# Reading a helical binder's interface on Nucleoside 2-deoxyribosyltransferase

The target is Nucleoside 2-deoxyribosyltransferase.

Target sequence: MNHIRAPHTYPTNKPIVFLAGSIEMGSAHPWQDDVATALANLDVTILNPRREHWDSSWKQSASHEKFHEQVSWELAGQESADLILFYFDPATKSPISLLELGLFHTKRVLVCCPQGFWRRGNIEMVCERYRIPLFEHLDDMLTEGKRACTAPSTPQQ

Starting binder: MESLMEALRPYFRAARRKPGSRESRQRLEGVSFFGRQLEELARDGLSPFEARRLEIILKEAAEREAR

Backbone model:
């Protein structure tokens, strides 16, 4: 398992799993680490948009280059992904992740949205409409995620 | 961002420009579905960081649709 964090480049010769969802600049629960642990024995590349280090200057003066670098990395990663895992932390609003679900629901997607997320009703409707597996608990999504990574992926258009 | 709909307009225009592929239509539907929820959040006050990221994402998504 290759665990690749933004903004690092990555190989495309293995199945790619993108971790979409709540980051809150590093202050939210690091669910991405739980996913990496759960998938550790699989021959996959994990794309994690959560950087190792959040620099306070990033908040203070946020250069156009850093914003573009992060956004371009996230969009390219989701476009390249064979599987996208979404986690909607109930402690967050996650406007970026909501938009990304709208943009990328045509990919192979699994969604975890615990009770209490402010737009859980909207998540439920989207997942029902587009037949996206929806989970209340991260462990249940990870069980299905492991199964998805051990089966041949279907290319998305 | 003054209005989420103004930030979404380049994306909608790009997604409608070509004969609609099924995938482009489905992406347009997905984005439109969340548009009201994101507009509501923008009225309540997105951080400048969040607003700027949303604008950049929508611009790049529009460019990808135009390809």
């Amino acid at each position: 398992m290759n665990h690749i964090r933004a903004p690092h480049t990555y190989p495309t010769n293995k199945p790619i799993v993108f971790l979409a969802g709540s980051i809150e600049m590093g202050s939210a629960h690091p669910w991405q680490d739980d996913v990496a642990t759960a998938l550790a024995n699989l021959d996959v590349t994990i794309l994690n948009p959560r950087r190792e280090h959040w620099d306070s200057s990033w908040k203070q003066s946020a250069s156009h280059e850093k914003f573009h670098e992060q956004v371009s990395w996230e969009l390219a990663g989701q476009e390249s992904a064979d599987l996208i895992l979404f986690y909607f932390d109930p402690a967050t609003k996650s406007p970026i992740s909501l938009l990304e679900l709208g943009l990328f629901h045509t990919k192979r997607v699994l969604v975890c949205c615990p009770q209490g997320f402010w737009r859980r009703g909207n998540i439920e409707m989207v997942c029902e409409r587009y037949r996206i597996p929806l989970f209340e608990h991260l462990d249940d999504m990870l069980t299905e995620g492991k199964r998805a990574c051990t089966a041949p992926s279907t290319p998305q258009q | 961002m003054e209005s989420l709909m103004e930030a979404l307009r380049p994306y909608f225009r790009a997604a409608r420009r070509k004969p609609g592929s099924r995938e482009s239509r489905q992406r347009l539907e997905g984005v439109s579905f969340f548009g009201r929820q994101l507009e509501e959040l923008a009225r309540d006050g997105l951080s400048p960081f969040e607003a700027r990221r949303l604008e950049i994402i929508l611009k790049e998504a529009a460019e990808r649709e135009a390809r």

Every structure and every binding effect described here was computed; none was measured.

## Helix 3 and the leucine surface

The first mutant was I57V+A61M, both mutations on the binder's helix 3. In the starting design, I57 sat against the target's V71, I96 and L99, and A61 touched L103. Predicted binding strength seemed lower than for the starting design, which therefore stayed the working design. V57 kept all three of I57's neighbors, and M61 reached L99 as well as L103, but the binder's F33 lost its contact with N122. The smaller valine may simply have filled its site less well.

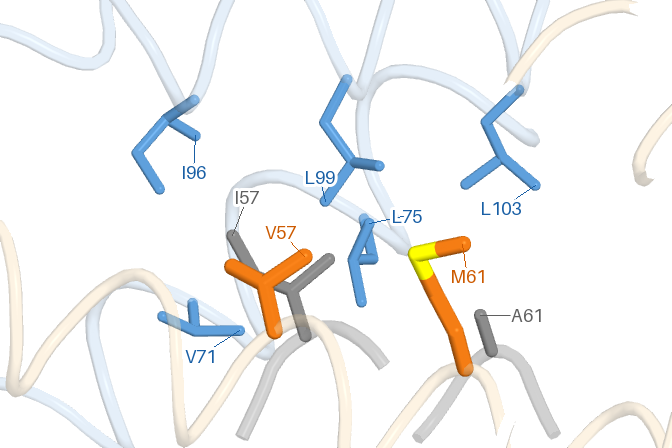
Close-up of I57V and A61M near the target's V71, L75, I96, L99 and L103, with old side chains gray, new ones orange and target residues blue. Only one of the repeated predictions is pictured each time, with dashes for its possible hydrogen bonds; some don't hold up in repeat predictions, and the text doesn't count them.

Next came R27M+L38I+F49M. On helix 2, R27 lay against the target's L103 and L38 against P95 and L99; on helix 3, F49 filled a site formed by M25, W58 and F67. In summary, the model predicted a large setback, and the working design was unchanged. The binder could not be placed reliably, so the new contacts are unknown. Losing F49's aromatic ring from a site containing W58 and F67 is one plausible contributor.

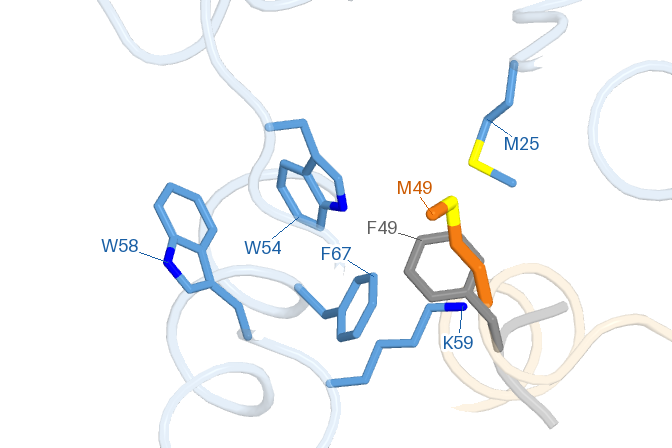
Close-up of F49M with the target's M25, W54, W58, K59 and F67.

## The N122 side and the P95 edge

F33Y+E39M+E50W was tried next. F33 had rested on the target's N122, M125 and V126, and E50 on P95, while E39 had no steady partner. The mutant showed reduced predicted binding and was not carried forward. Y33 gained a hydrogen bond to N122 but lost M125, W50 no longer touched P95, and M39 still touched nothing steadily. The whole binder also shifted, so the loss cannot be pinned on one residue. The added hydroxyl may have suited the greasy side of F33's site poorly.

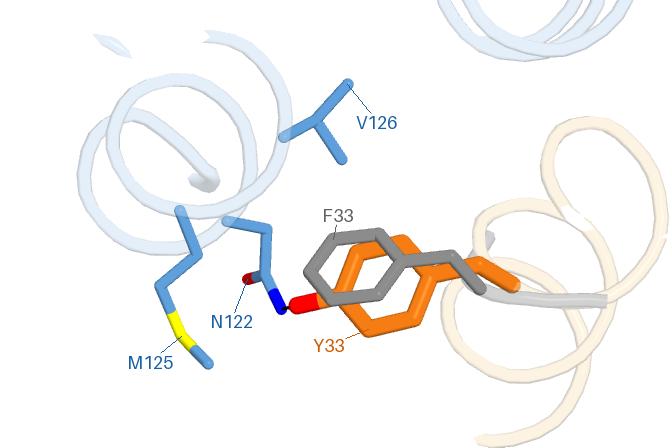
Close-up of F33Y with the target's N122, M125 and V126.

The following mutant, Y11Q+L46F+A61I, touched three regions. Y11 on helix 1 and A61 on helix 3 both met the target's L103, and L46, in a loop, met P95. With these mutations introduced, the predicted affinity was compromised, and the working design stood. Q11 lost its contact, F46 kept P95, and I61 added L75 to L103. F33 also came away from N122 and M125. Replacing an aromatic ring with a polar side chain beside L103 probably cost some nonpolar contact.

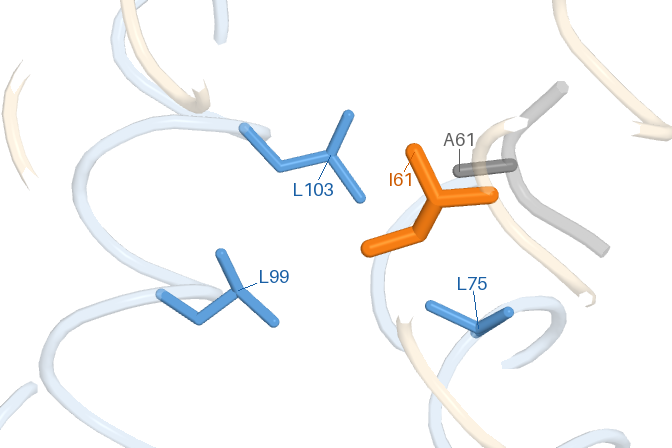
Close-up of A61I with the target's L75, L99 and L103.

L38A+L46F+I57Y returned to two of these regions. L38 covered the target's P95 and L99, L46 touched P95, and I57 lay among V71, I96 and L99. Predicted binding strength seemed lower than for the working design, which was kept. A38 had no steady contact, and F46 held P95. Y57 reached L75 and E100, with a hydrogen bond to E100, but gave up L99. Alanine is probably too small to cover what L38 covered, and the gains at Y57 did not make up the difference.

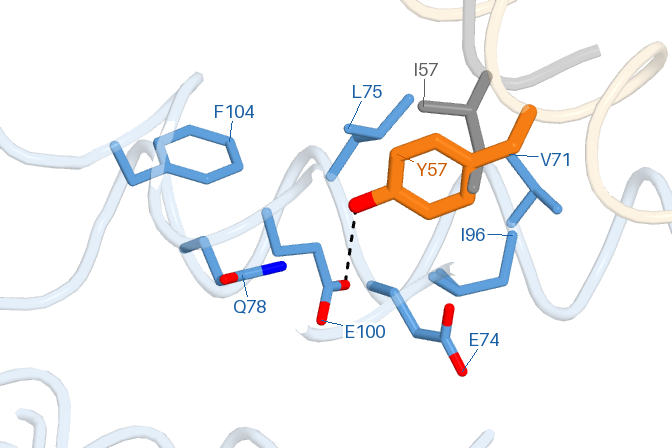
Close-up of I57Y with the target's V71, E74, L75, Q78, I96, E100 and F104.

## The arginines of helices 2 and 3

R27D+R52P+L58F changed two arginines and a leucine. R27 touched the target's L103, R52 hydrogen-bonded to H64 and lay against H64 and F67, and L58 met L99. The summary was another large predicted setback, leaving the working design in place. No trustworthy placement emerged. Proline disfavors a regular helix, so R52P may have disturbed helix 3, although the other mutations could also have contributed.

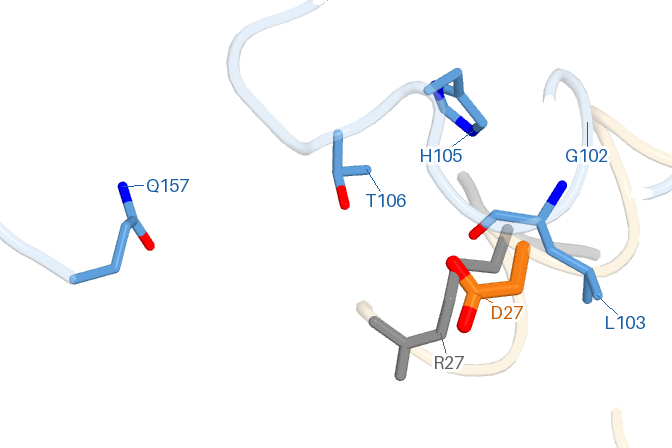
Close-up of R27D with the target's G102, L103, H105, T106 and Q157.

R27F+F49T took up two familiar positions: R27 beside the target's L103, and F49 in the site of M25, W58 and F67. The mutant showed much reduced predicted binding and was dropped. Its placement was again unreliable. Threonine is smaller than phenylalanine and has no ring, so it probably left F49's site underfilled; the part played by F27 is unclear.

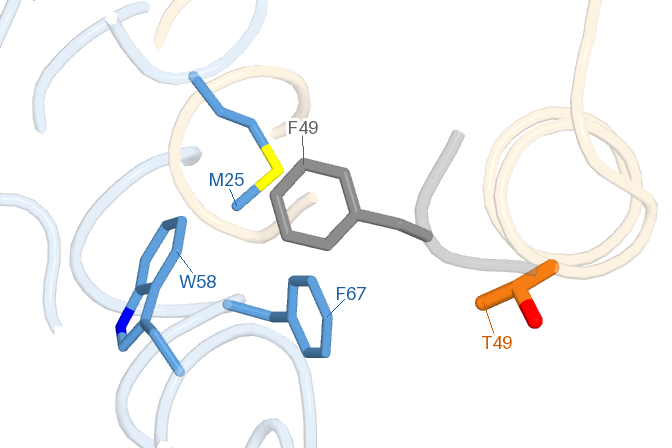
Close-up of F49T, laid onto the earlier design's pose, with the target's M25, W58 and F67.

L38P+R53P put a proline into each of two helices. L38 covered the target's P95 and L99, while R53 formed a salt bridge with E74 and lay along F67 and I96. Introduced together, they gave a severely compromised predicted affinity, and the working design remained. The binder had no dependable position. Disruption of the helices is the likeliest explanation, with the loss of R53's positive charge opposite E74 a possible addition.

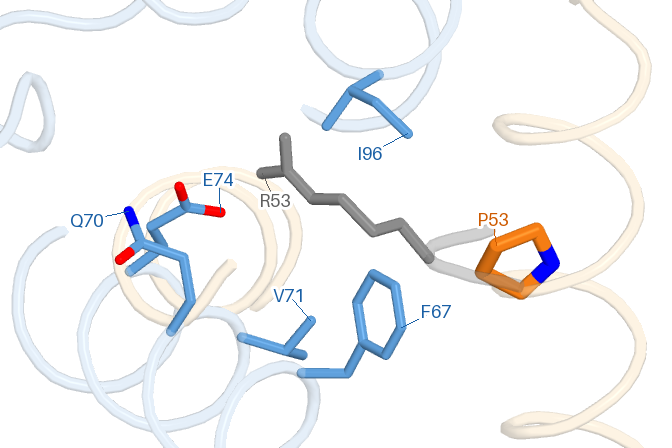
Close-up of R53P, laid onto the earlier design's pose, with the target's F67, Q70, V71, E74 and I96.

## The polar rim at T106 and R119

E23R+L41I moved to the two ends of helix 2. E23 hydrogen-bonded to the target's T106, and L41 lay against K93, P95 and W118. Predicted binding strength seemed lower than for the working design, which stayed. R23 found no steady partner, and I41 kept P95 and W118 but lost K93. The binder's Q37 also lost R119. The missing hydrogen bond to T106 offers a reasonable, though partial, explanation.

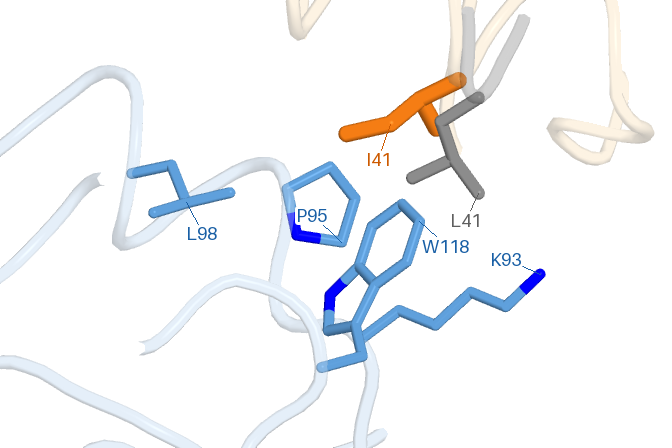
Close-up of L41I with the target's K93, P95, L98 and W118.

G30A+Q37E+L46M followed. G30 lay only at the margin of the target's G102, H105 and Y130; Q37 rested on R119 and N122; L46 touched P95. In summary, this was a large predicted improvement, and the mutant became the working design. E37 formed a salt bridge with R119 and a hydrogen bond to N122, A30 made firm contact with G102, and M46 kept P95. Placing a negative charge opposite R119 is the clearest likely benefit, but the three mutations were not separated.

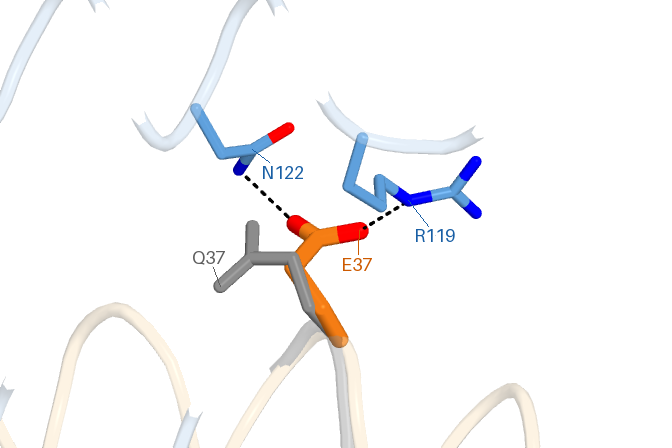
Close-up of Q37E with the target's R119 and N122.

From this new working design, E37Y+L38M was made. E37 had the R119 and N122 interactions just described, and L38 now covered the target's P95, L98 and L99. The mutant showed much reduced predicted binding and was not adopted. Y37 touched only N122, and M38 only L99. Removing the negative charge beside R119 probably hurt, as did the thinner cover over P95 and L98.

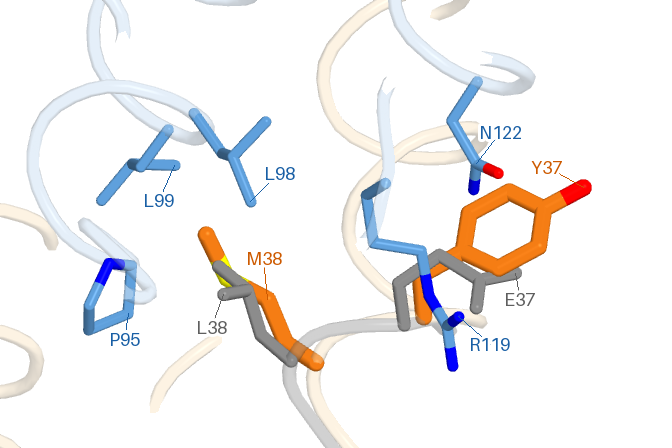
Close-up of E37Y and L38M with the target's P95, L98, L99, R119 and N122.

## Charge and bulk across the two long helices

R53I+L54R exchanged character between neighbors on helix 3. R53 held its salt bridge with the target's E74 and touched I96, while L54 sat among P95, I96 and L99. Together they left the predicted affinity badly compromised, so the working design was retained. The placement was not reliable. Both changes look unfavorable on simple grounds: one removed the charge facing E74, and the other put a charge among nonpolar residues.

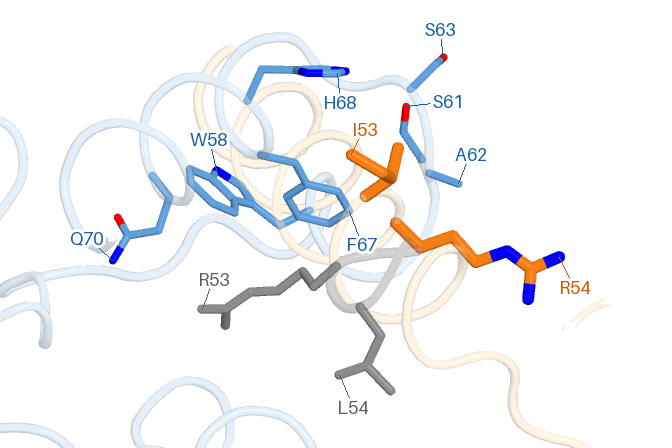
Close-up of R53I and L54R, laid onto the earlier design's pose, with the target's W58, S61, A62, S63, F67, H68 and Q70.

R27F+F33E was the next mutant. R27 still touched the target's L103, and F33 lay on N122, M125 and V126. Predicted binding strength seemed far lower than for the working design, which was kept. No dependable contacts could be read. A negative charge is a poor match for M125 and V126, which makes F33E a likely contributor.

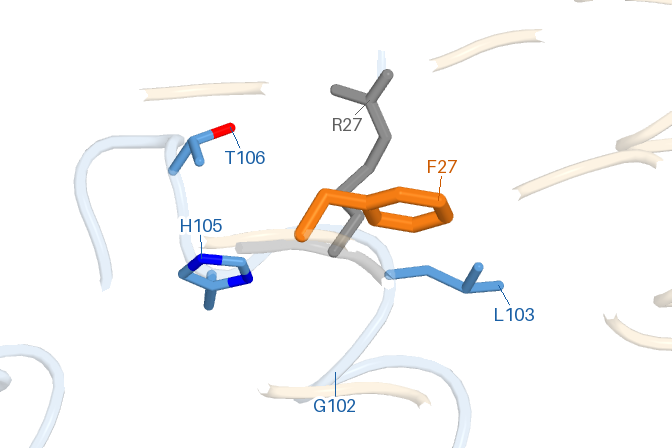
Close-up of R27F with the target's G102, L103, H105 and T106.

F33Y+R52L tested tyrosine again, now in the improved background. F33 had the same three neighbors, and R52's side chain hydrogen-bonded to the backbone of the target's A62. In summary, the model predicted a setback, and the working design stood. Y33 again gained a hydrogen bond to N122 and lost M125. L52 touched F67 but, being nonpolar, could not replace the hydrogen bond to A62, a probable cost.

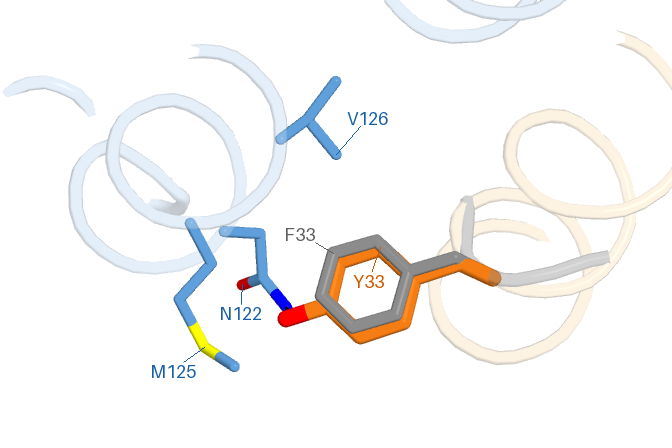
Close-up of F33Y with the target's N122, M125 and V126.

R27Y+A30W+E37Q came next, all on helix 2. R27 touched the target's L103, A30 touched G102, and E37 held R119 and N122. The mutant showed much reduced predicted binding and was set aside. It had no reliable placement. Glutamine lacks the charge that paired with R119, and tryptophan may be too bulky where alanine fitted against G102.

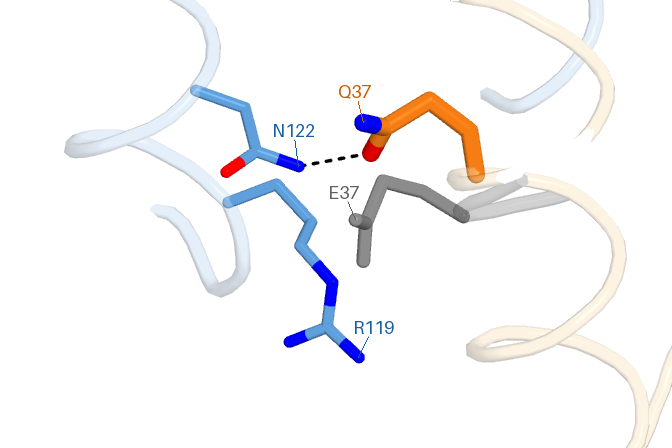
Close-up of E37Q with the target's R119 and N122.

E23S+V31Y also stayed on helix 2. E23 lay against the target's T106, and V31 nestled among L99, G102 and L103. With both introduced, the predicted affinity was severely compromised, and the working design did not change. Contacts could not be assigned with confidence. Tyrosine is much larger than valine, so crowding at V31's site is a plausible cause.

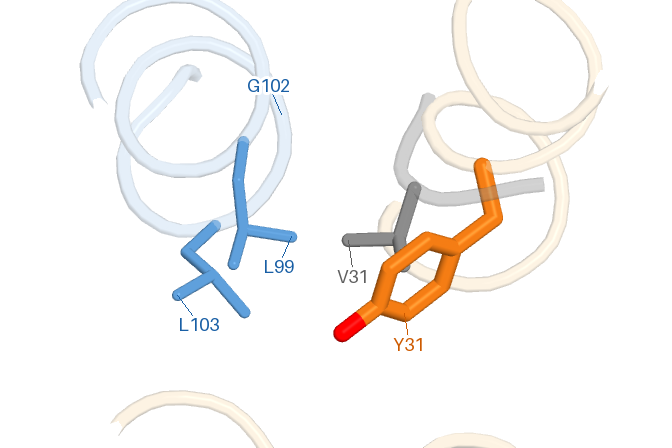
Close-up of V31Y with the target's L99, G102 and L103.

P19E+I57W paired a loop residue with the helix 3 position seen earlier. P19 had no steady target contact, and I57 lay against the target's V71, I96 and L99. Predicted binding strength seemed far higher than for the working design, and this mutant replaced it. E19 still touched nothing steadily. W57 kept all three neighbors, added L75, E100 and L103, and hydrogen-bonded to E100. The salt bridge between the binder's E40 and R119 was lost, though E37 kept its own. The larger aromatic surface of W57 probably accounts for much of the gain, but P19E was not tested apart from it.

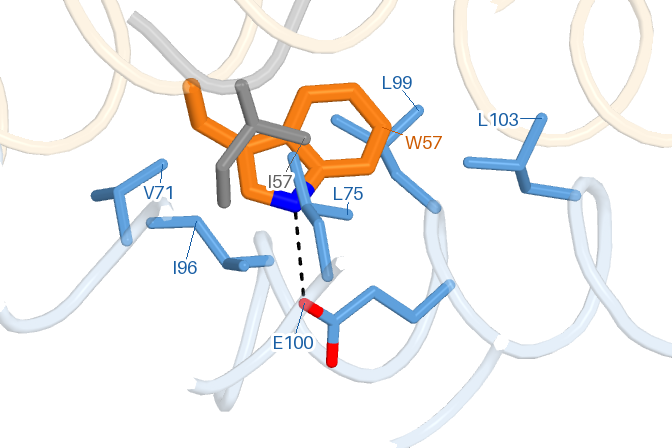
Close-up of I57W with the target's V71, L75, I96, L99, E100 and L103.

The overall best was this last working design, which carries P19E+G30A+Q37E+L46M+I57W relative to the start and is predicted to bind far more strongly.

Final binder: MESLMEALRPYFRAARRKEGSRESRQRLEAVSFFGRELEELARDGMSPFEARRLEIWLKEAAEREAR

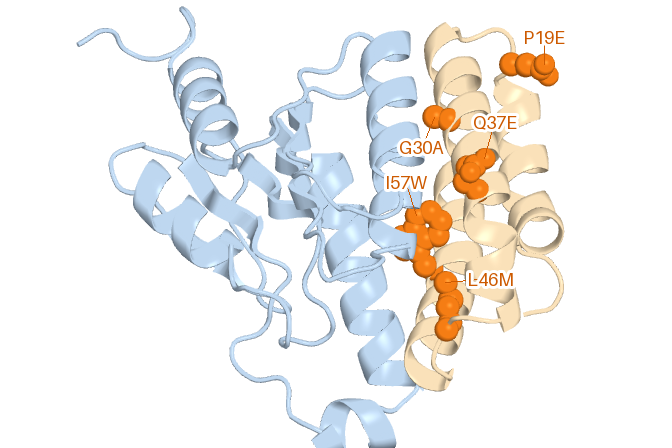
The whole final complex, with the target pale blue, the binder pale orange and the side chains that differ from the start shown as orange spheres.

## What this target wants from a binder

The predictions favor a broad nonpolar core framed by well-matched charges. At position 57, a large aromatic that keeps V71, I96 and L99 while reaching E100 looks best: tryptophan came with a large gain, whereas valine and tyrosine came with losses, each alongside other mutations. Leucine at 38 and phenylalanine at 33 and 49 are worth keeping, since every replacement tried there accompanied a loss. At 33, even a new hydrogen bond to N122 did not rescue tyrosine.

Around that core, the predictions favor glutamate at 37, facing R119 and N122, and arginine at 53, facing E74. Glutamate at 23, near T106, also seems worth retaining. Small residues suit positions 30 and 31, close to G102. Arginine at 27 should be left alone: all its replacements accompanied large losses, though always with other mutations, and its contact with L103 does not explain why.

The changes to avoid are prolines within the helices, charges placed against the nonpolar surface, and bulk beside G102. Because nearly every mutation was tried in company, these are leanings drawn from predictions, not isolated effects.